# Helical recognition of a Mesorhizobium cyclase domain

A surface that mixes exposed hydrocarbon, charged side chains and open backbone poses a chemical problem: a partner must displace water from the oily parts without stranding the polar groups beside them. Here that surface belongs to an adenylate/guanylate cyclase domain-containing protein from Mesorhizobium sp., and the partner is a 69-residue minibinder with two helices.

Target sequence: MDLSLLFADVRGSTSMAERMMPAEFASLMNRFFKSGSDILIGCDALIDKFVGDELIGLFLPAIVADHPAAAVEAGRRLLSATGHGEPGGPWLPIGIGVHSGTAYVGSVGDGLVADFTAMGDAVNVAARLASQAGPGELLVTEAAWTRGGPRHLPNSERTLELRGRASPIEVRALRIDGISPGS

Starting binder: SIEIFRKYFPHLIKLLRRINIQLEEVRERMDNNGDDDEDEIEEEELEQIEEYILSQISQVSPMIYELSQ

Here is the predicted structure of the unmutated complex.
């Protein structure tokens, strides 16, 4: 099935979890998931995961015809919503990966308990992009960019090597830094 | 955290309705015109999406019930 994927990872989450009181960390993560889910719902995405320090959105062509563009727009909204571009910096540093490709959507697990999820190389690519994205950085593969990237916005080309892949992946990097009002 | 599921559940119901409409349309085409490879692929993909949404509804429903007590 053709689809687009968005992974949003909290930068430095392990370090935060070790330093913060558990209730403070949980409150921060709940704020992230609430804000992120509102954005994904508003972009007609399905939310695959609500656990840990990661948010995953699925953008399916039968639901969102321009699914690569919807995934990129959701990524931009997530950066803005977490405070990237504000004068004091973000209240939560996140890195985002967006990829479009073919994935299997279906049942996984043993015959007693089935779990429905997206699987395949496209899922791994999107996840690894997010893990390599710096705070405030949205990485979009060329596969997603050519179909739905905002060509008029500032971006830079990058070539990424992902562990376990023979070929590097071409991406476009977008940031919201410097969008703050005033001088 | 559980407030997230209160918004997500109606979203899932809305998306399920969209998928069911498309399933009805593709199945009517297949009934009227016979099997077509493109229609069979479309039906299969729509069924996969339907199953995914139904699985999520199944996971979310008990969480919302617990909250309303």
């Amino acid at each position: 099935m053709d689809l687009s994927l968005l992974f949003a990872d909290v930068r430095g989450s392990t370090s935060m979890a070790e330093r913060m009181m558990p209730a403070e960390f949980a409150s921060l993560m709940n704020r992230f998931f609430k804000s992120g889910s509102d954005i994904l719902i508003g972009c007609d995405a399905l939310i695959d995961k609500f656990v840990g320090d990661e948010l995953i959105g699925l953008f399916l062509p039968a639901i969102v015809a321009d699914h690569p563009a919807a995934a990129v727009e959701a990524g931009r909204r997530l950066l803005s919503a977490t405070g990237h571009g504000e004068p004091g910096g973000p209240w939560l540093p996140i890195g985002i990966g967006v990829h479009s490709g073919t994935a299997y959507v279906g049942s996984v697990g043993d015959g007693l308990v089935a779990d429905f999820t997206a699987m395949g190389d496209a899922v791994n690519v999107a996840a690894r992009l997010a893990s390599q994205a710096g705070p405030g950085e949205l990485l979009v593969t060329e596969a997603a960019w050519t179909r739905g990237g905002p060509r008029h916005l500032p971006n830079s080309e990058r070539t990424l090597e992902l562990r376990g892949r023979a070929s590097p992946i071409e991406v476009r990097a977008l940031r919201i830094d410097g969008i703050s009002p005033g001088s | 955290s559980i407030e997230i599921f209160r918004k997500y559940f109606p979203h899932l119901i809305k998306l399920l309705r969209r998928i069911n409409i498309q399933l009805e349309e593709v199945r009517e085409r297949m009934d009227n015109n016979g099997d077509d490879d493109e229609d069979e692929i479309e039906e299969e993909e729509l069924e996969q999406i339907e199953e995914y949404i139904l699985s999520q509804i199944s996971q979310v429903s008990p969480m919302i019930y617990e909250l309303s007590q």

All structures and binding effects here are computed rather than measured, and may be mistaken.

## Candidate 1: R18V, E45D, S55D

In the starting binder, R18 forms a salt bridge with target D44, while E45 and S55 rest against target M1 and F116. The variant behaves as a compromised binder in the prediction and is set aside.

D45 still meets M1, but V18 only grazes target A62, and D55 target A114. Losing the salt bridge or the F116 contact could explain the decline.

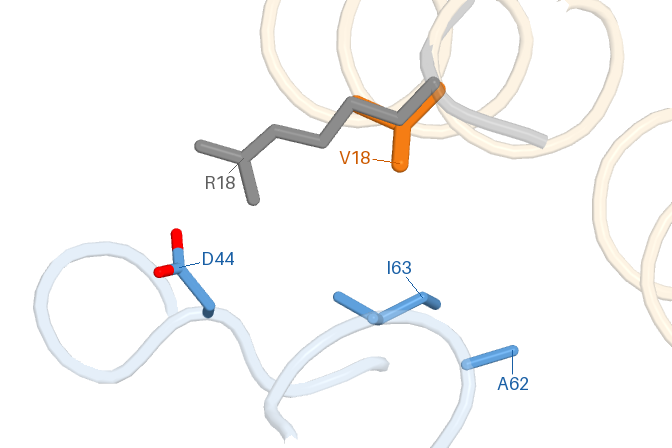
R18V near target D44, A62 and I63, with the old side chain gray, the new one orange and target residues blue. These views use one predicted model apiece and draw its polar contacts as dashes; the text follows the consensus of the predictions, so the two can differ.

## Candidate 2: F5Y, E44R, E45D, Q48G

Binder F5 lies against target F50, E45 and Q48 both touch target M1, and E44 has no lasting contact. The combination is likely an improvement in predicted binding and becomes the best design so far.

Y5 and D45 keep the same partners, R44 stays free, and G48 just brushes target V105 and G106. These contacts do not explain the gain, and no single change can be credited.

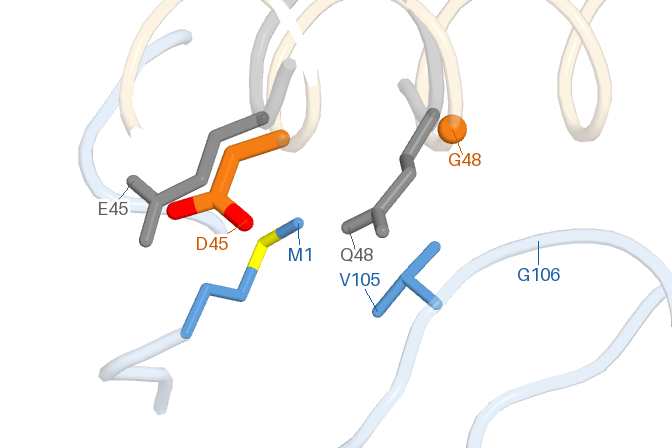
Q48G and E45D beside target M1, V105 and G106.

## Candidate 3: L15R, I19Y, G48F, I53W

Binder L15, I19 and I53 together cover target L46 and I63, while G48 sits by target V105 and G106. In the model, the variant looks like a far worse binder than the best design so far.

No reliable bound arrangement emerges. Plausibly, a charge and three bulky rings are too much for a surface previously fitted by smaller, nonpolar residues.

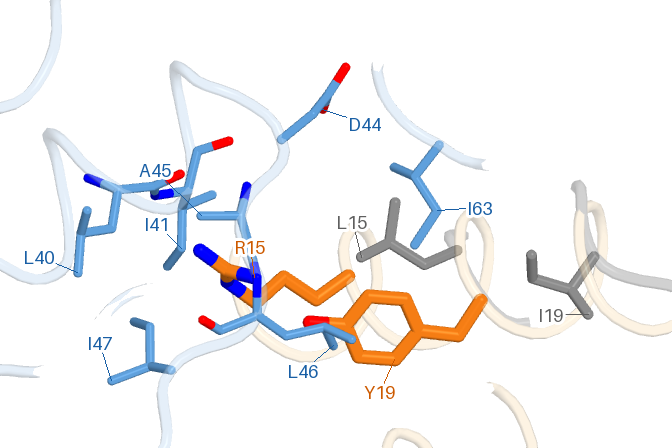
L15R and I19Y laid onto the earlier design's pose, near target D44, L46 and I63.

## Candidate 4: F9Y, I21R, S55A

Of these binder residues, only S55 steadily touches the target, at F116. The predicted strength of binding persists, and the changes are not adopted.

None of the new side chains holds a contact, and binder E51 also leaves F116. Those two contacts with the ring therefore seem dispensable.

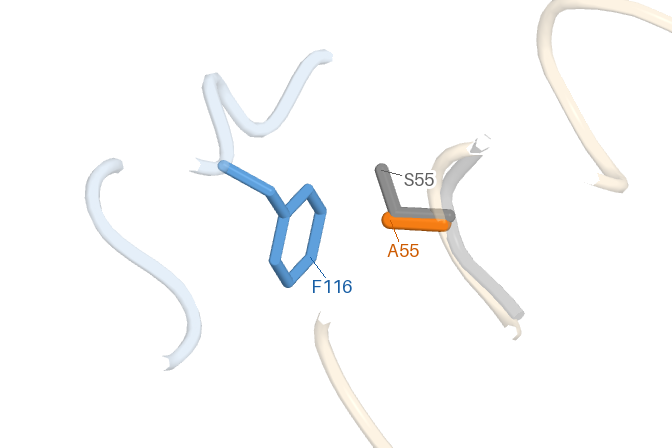
S55A beside target F116.

## Candidate 5: K7N, K14R, Q59D

Binder K7 and K14 form salt bridges with target D38 and D44, while Q59 has no regular partner. The variant is predicted to behave as a binder equivalent to the best design so far, which stays in place.

N7 hydrogen-bonds to D38, R14 only skims target I41, and binder Y8 loses its contact with target F50. The new hydrogen bond may partly replace one ion pair, and water-exposed salt bridges often contribute little.

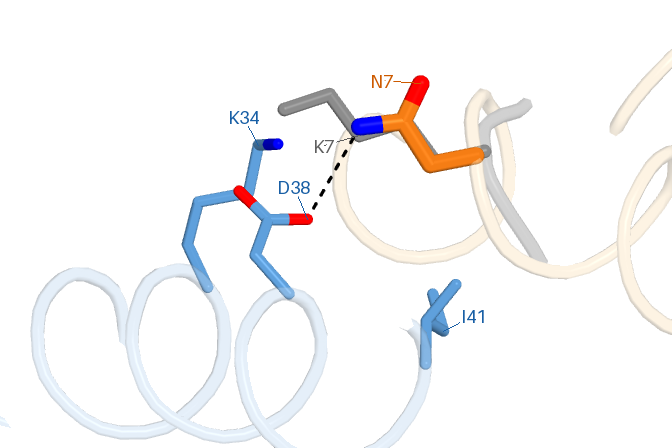
K7N with target K34, D38 and I41.

## Candidate 6: K7F, H11I, G48N, S55M

Binder K7 pairs with target D38, and H11 lies against target I41 and D44 while hydrogen-bonding to the backbone of A45. Binder G48 borders target V105 and G106, and S55 meets target F116. By prediction, this set is likely a large setback.

The model cannot place the variant with confidence. Neither phenylalanine nor isoleucine can make the polar interactions of the side chain it replaces, which is one possible cause among four changes.

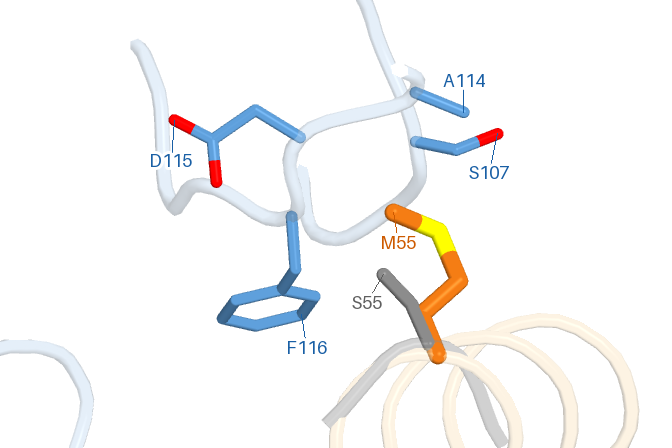
S55M among target S107, A114, D115 and F116.

## Candidate 7: L15R, R18L, E51Y

Binder L15 covers target L46 and I63, R18 bonds to target D44 and the I63 backbone, and E51 touches target F116. The modelled variant looks like a much worse binder than the best design so far.

R15 now pairs with D44, both R15 and L18 touch I63, and Y51 meets target S107. Binder K14 loses its salt bridge and I19 its contact with I63. A new ion pair apparently cannot repay the disruption of the nonpolar patch and its neighbors.

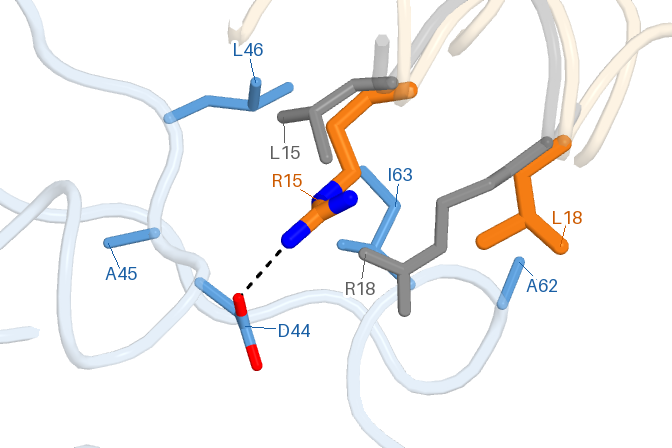
L15R and R18L near target D44, L46 and I63.

## Candidate 8: E28A, E43L, S55A

Binder E28 and E43 make no sustained contact, while S55 adjoins target F116. For this variant, computed binding strength holds about level, and the changes are left behind.

A28 and L43 remain unengaged, and A55 touches F116, suggesting that this contact needs no hydroxyl group.

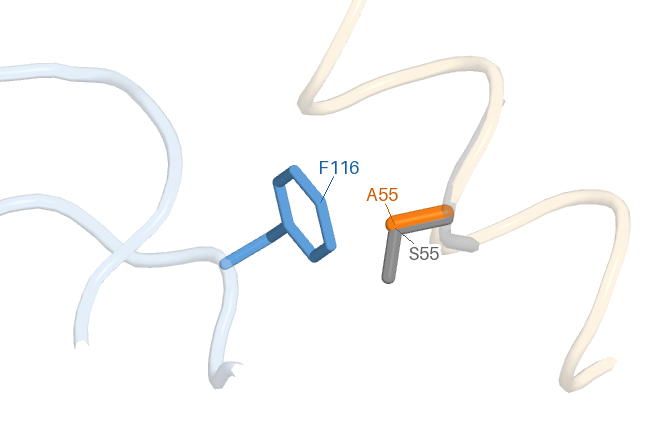
S55A next to target F116.

## Candidate 9: E3Y, L15K, Q22D, L46Y

Binder E3 pairs with target K34, L15 covers target L46 and I63, and Q22 hydrogen-bonds to the backbone of target A62. The binder's own L46 lightly touches A62. The variant is predicted to behave as a severely compromised binder.

Its position on the target is uncertain. All three candidates with a positive charge at position 15 fare very poorly, which suggests a need for hydrocarbon there, although each carries other changes.

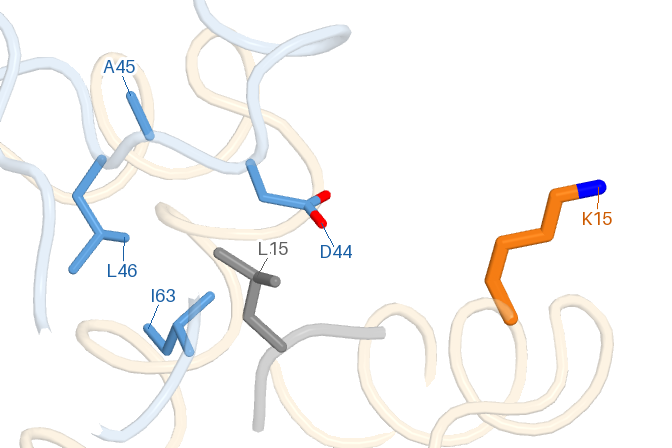
L15K laid onto the earlier design's pose, with target D44, A45, L46 and I63.

## Candidate 10: E3W, Y8E, H11I, I19Q

Binder Y8 nestles among target I41, I47 and F50 and hydrogen-bonds to the I47 backbone. Binder H11 bonds to the backbone of target A45, E3 pairs with target K34, and I19 touches target I63. These changes are likely a major setback for predicted binding.

No dependable complex is found. Removing two rings that each combine packing with backbone recognition is a reasonable explanation, though their shares cannot be separated from the rest.

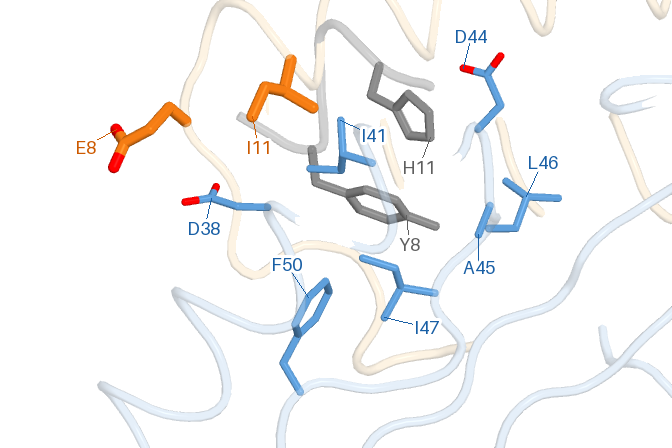
Y8E and H11I laid onto the earlier design's pose, near target I41, A45, I47 and F50.

## Candidate 11: E25D, E38A, P62G

None of these binder residues is in steady contact with the target. In the prediction, the variant looks like a better binder than the best design so far, and it takes that place.

The new residues make no steady contact either. Elsewhere, binder K7 gains contact with target I41 and E51 comes off target F116. The effect may be indirect, and the contacts do not establish its cause.

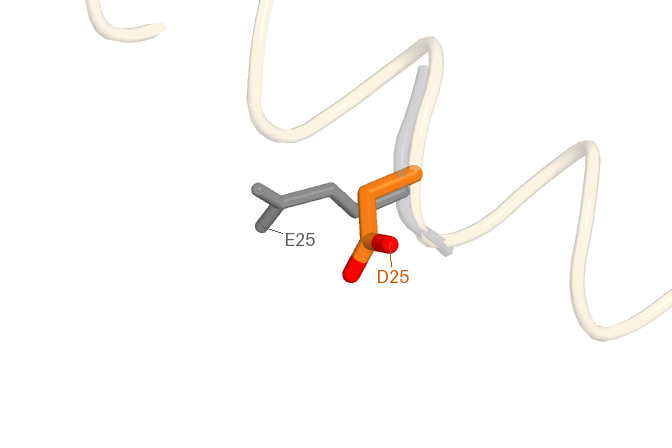
E25D, with no target residue close enough to be drawn.

## Candidate 12: S1E, Y8E, K14Q

Binder S1 grazes target N30, Y8 sits among target I41, I47 and F50, and K14 pairs with target D44. For this variant, the expected strength of binding shrinks sharply.

E8 finds a salt bridge with target K49, while E1 and Q14 have no stable partner. Binder Y5, K7 and Q56 lose their respective contacts with target F50, I41 and the I47 backbone. Since candidate 5 gives up the K14 salt bridge without evident cost, Y8E is the leading suspect.

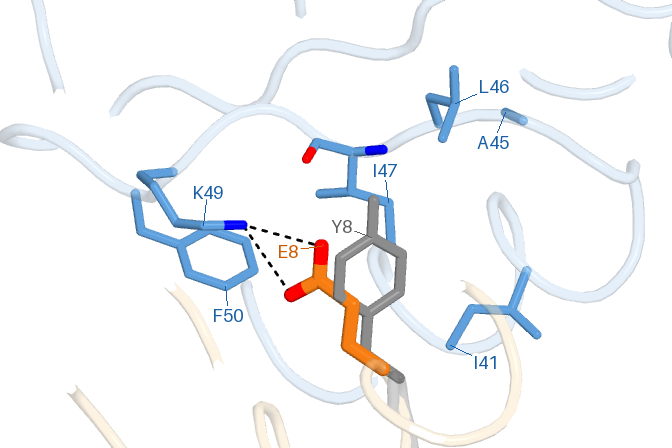
Y8E with target I41, I47, K49 and F50.

## Candidate 13: Y5F, L12F, Y52M

Binder Y5 touches target F50, L12 just reaches target L46, and Y52 spans target L46, L58 and F116. The variant behaves as a greatly compromised binder in the calculation.

No trustworthy placement results. Phenylalanine at position 5 is already accommodated in the starting design, so crowding by F12 or loss of the broad Y52 ring seems the likelier cause.

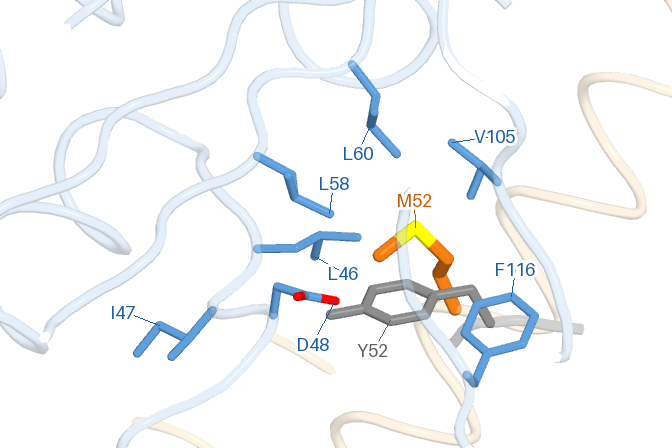
Y52M among target L46, D48, L58 and F116.

## Candidate 14: N32E, S55A, E66I

Binder S55 now makes only glancing contact with target F116, and N32 and E66 have no steady partners. The set is likely a wash for predicted binding and is not carried forward.

A55 and binder E51 both settle against F116, while E32 and I66 stay unengaged. Again, these contacts with the ring appear to matter little.

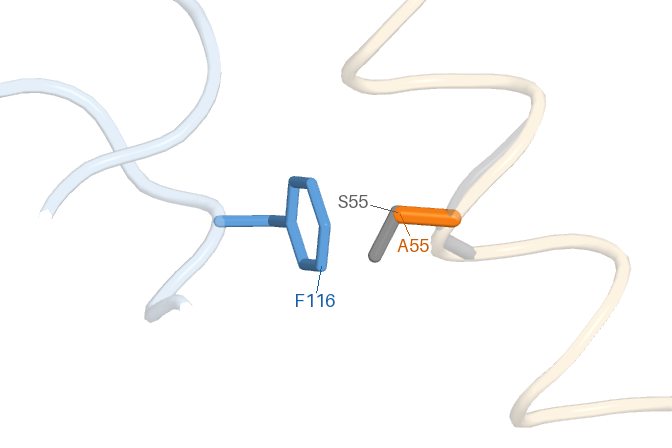
S55A alongside target F116.

## Candidate 15: H11N, K14Y, I19V, E51I

Binder H11 hydrogen-bonds to the backbone of target A45, K14 pairs with target D44, I19 touches target I63, and E51 hydrogen-bonds to target S107. As modelled, the variant looks like a far worse binder than the best design so far.

N11 touches target I41 but lacks the backbone bond, and Y14 scarcely reaches D44. V19 keeps I63, I51 meets target F116, and binder L15 shifts from target L46 toward D44. The lost backbone bond and displaced leucine may together account for the decline.

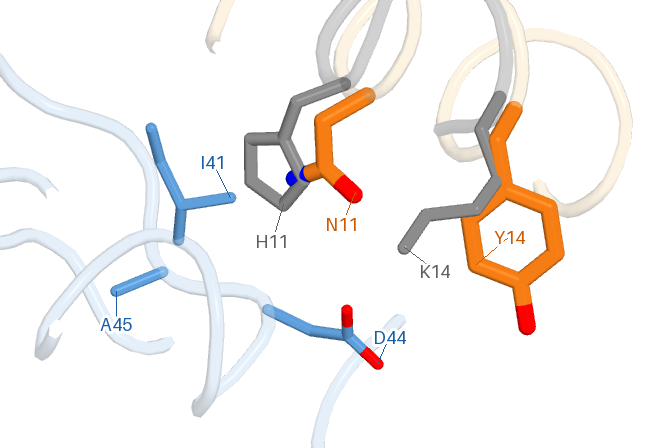
H11N and K14Y near target I41, D44 and A45.

## What the site asks of a binder

The best design overall is candidate 11, which is predicted to bind better than the start and carries F5Y, E25D, E38A, E44R, E45D, Q48G and P62G.

Final binder: SIEIYRKYFPHLIKLLRRINIQLEDVRERMDNNGDDDADEIEERDLEGIEEYILSQISQVSGMIYELSQ

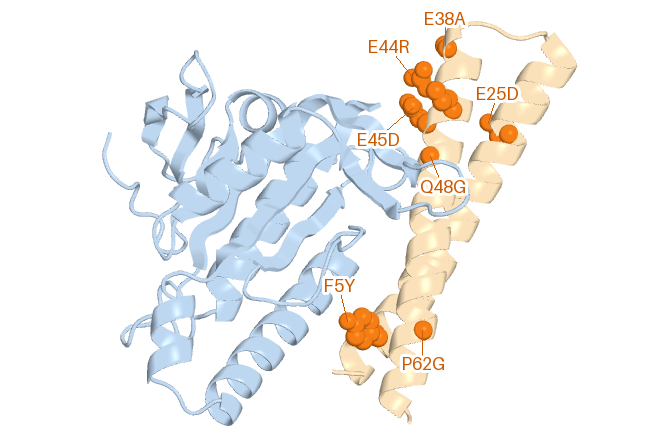
The final complex, with the target pale blue, the binder pale orange and side chains that differ from the start as orange spheres.

Because every candidate combines changes, preferences at single positions are inferences. On the binder's first helix, the predictions favor rings that both pack and bond to backbone: Y8 at target I47 and H11 at target A45, each also touching I41. They favor aliphatic L15 and I19 over the patch formed by target L46 and I63. On the second helix, they favor aromatic Y52 across target L46, L58 and F116.

Around this core, binder I4 and Y5 cover target F50, I53 meets target L46, and Q22 and Q56 bond to the target backbone. Positive side chains at 7, 14 and 18 face target D38 and D44, although the salt bridges from 7 and 14 appear replaceable. Position 55 accepts serine or alanine.

The predictions disfavor sets of changes that put charge at 8 or 15, remove the ring at 11 or 52, or add bulk around target L46. Both predicted gains leave the core residues intact and alter only the rim of the interface or positions outside it.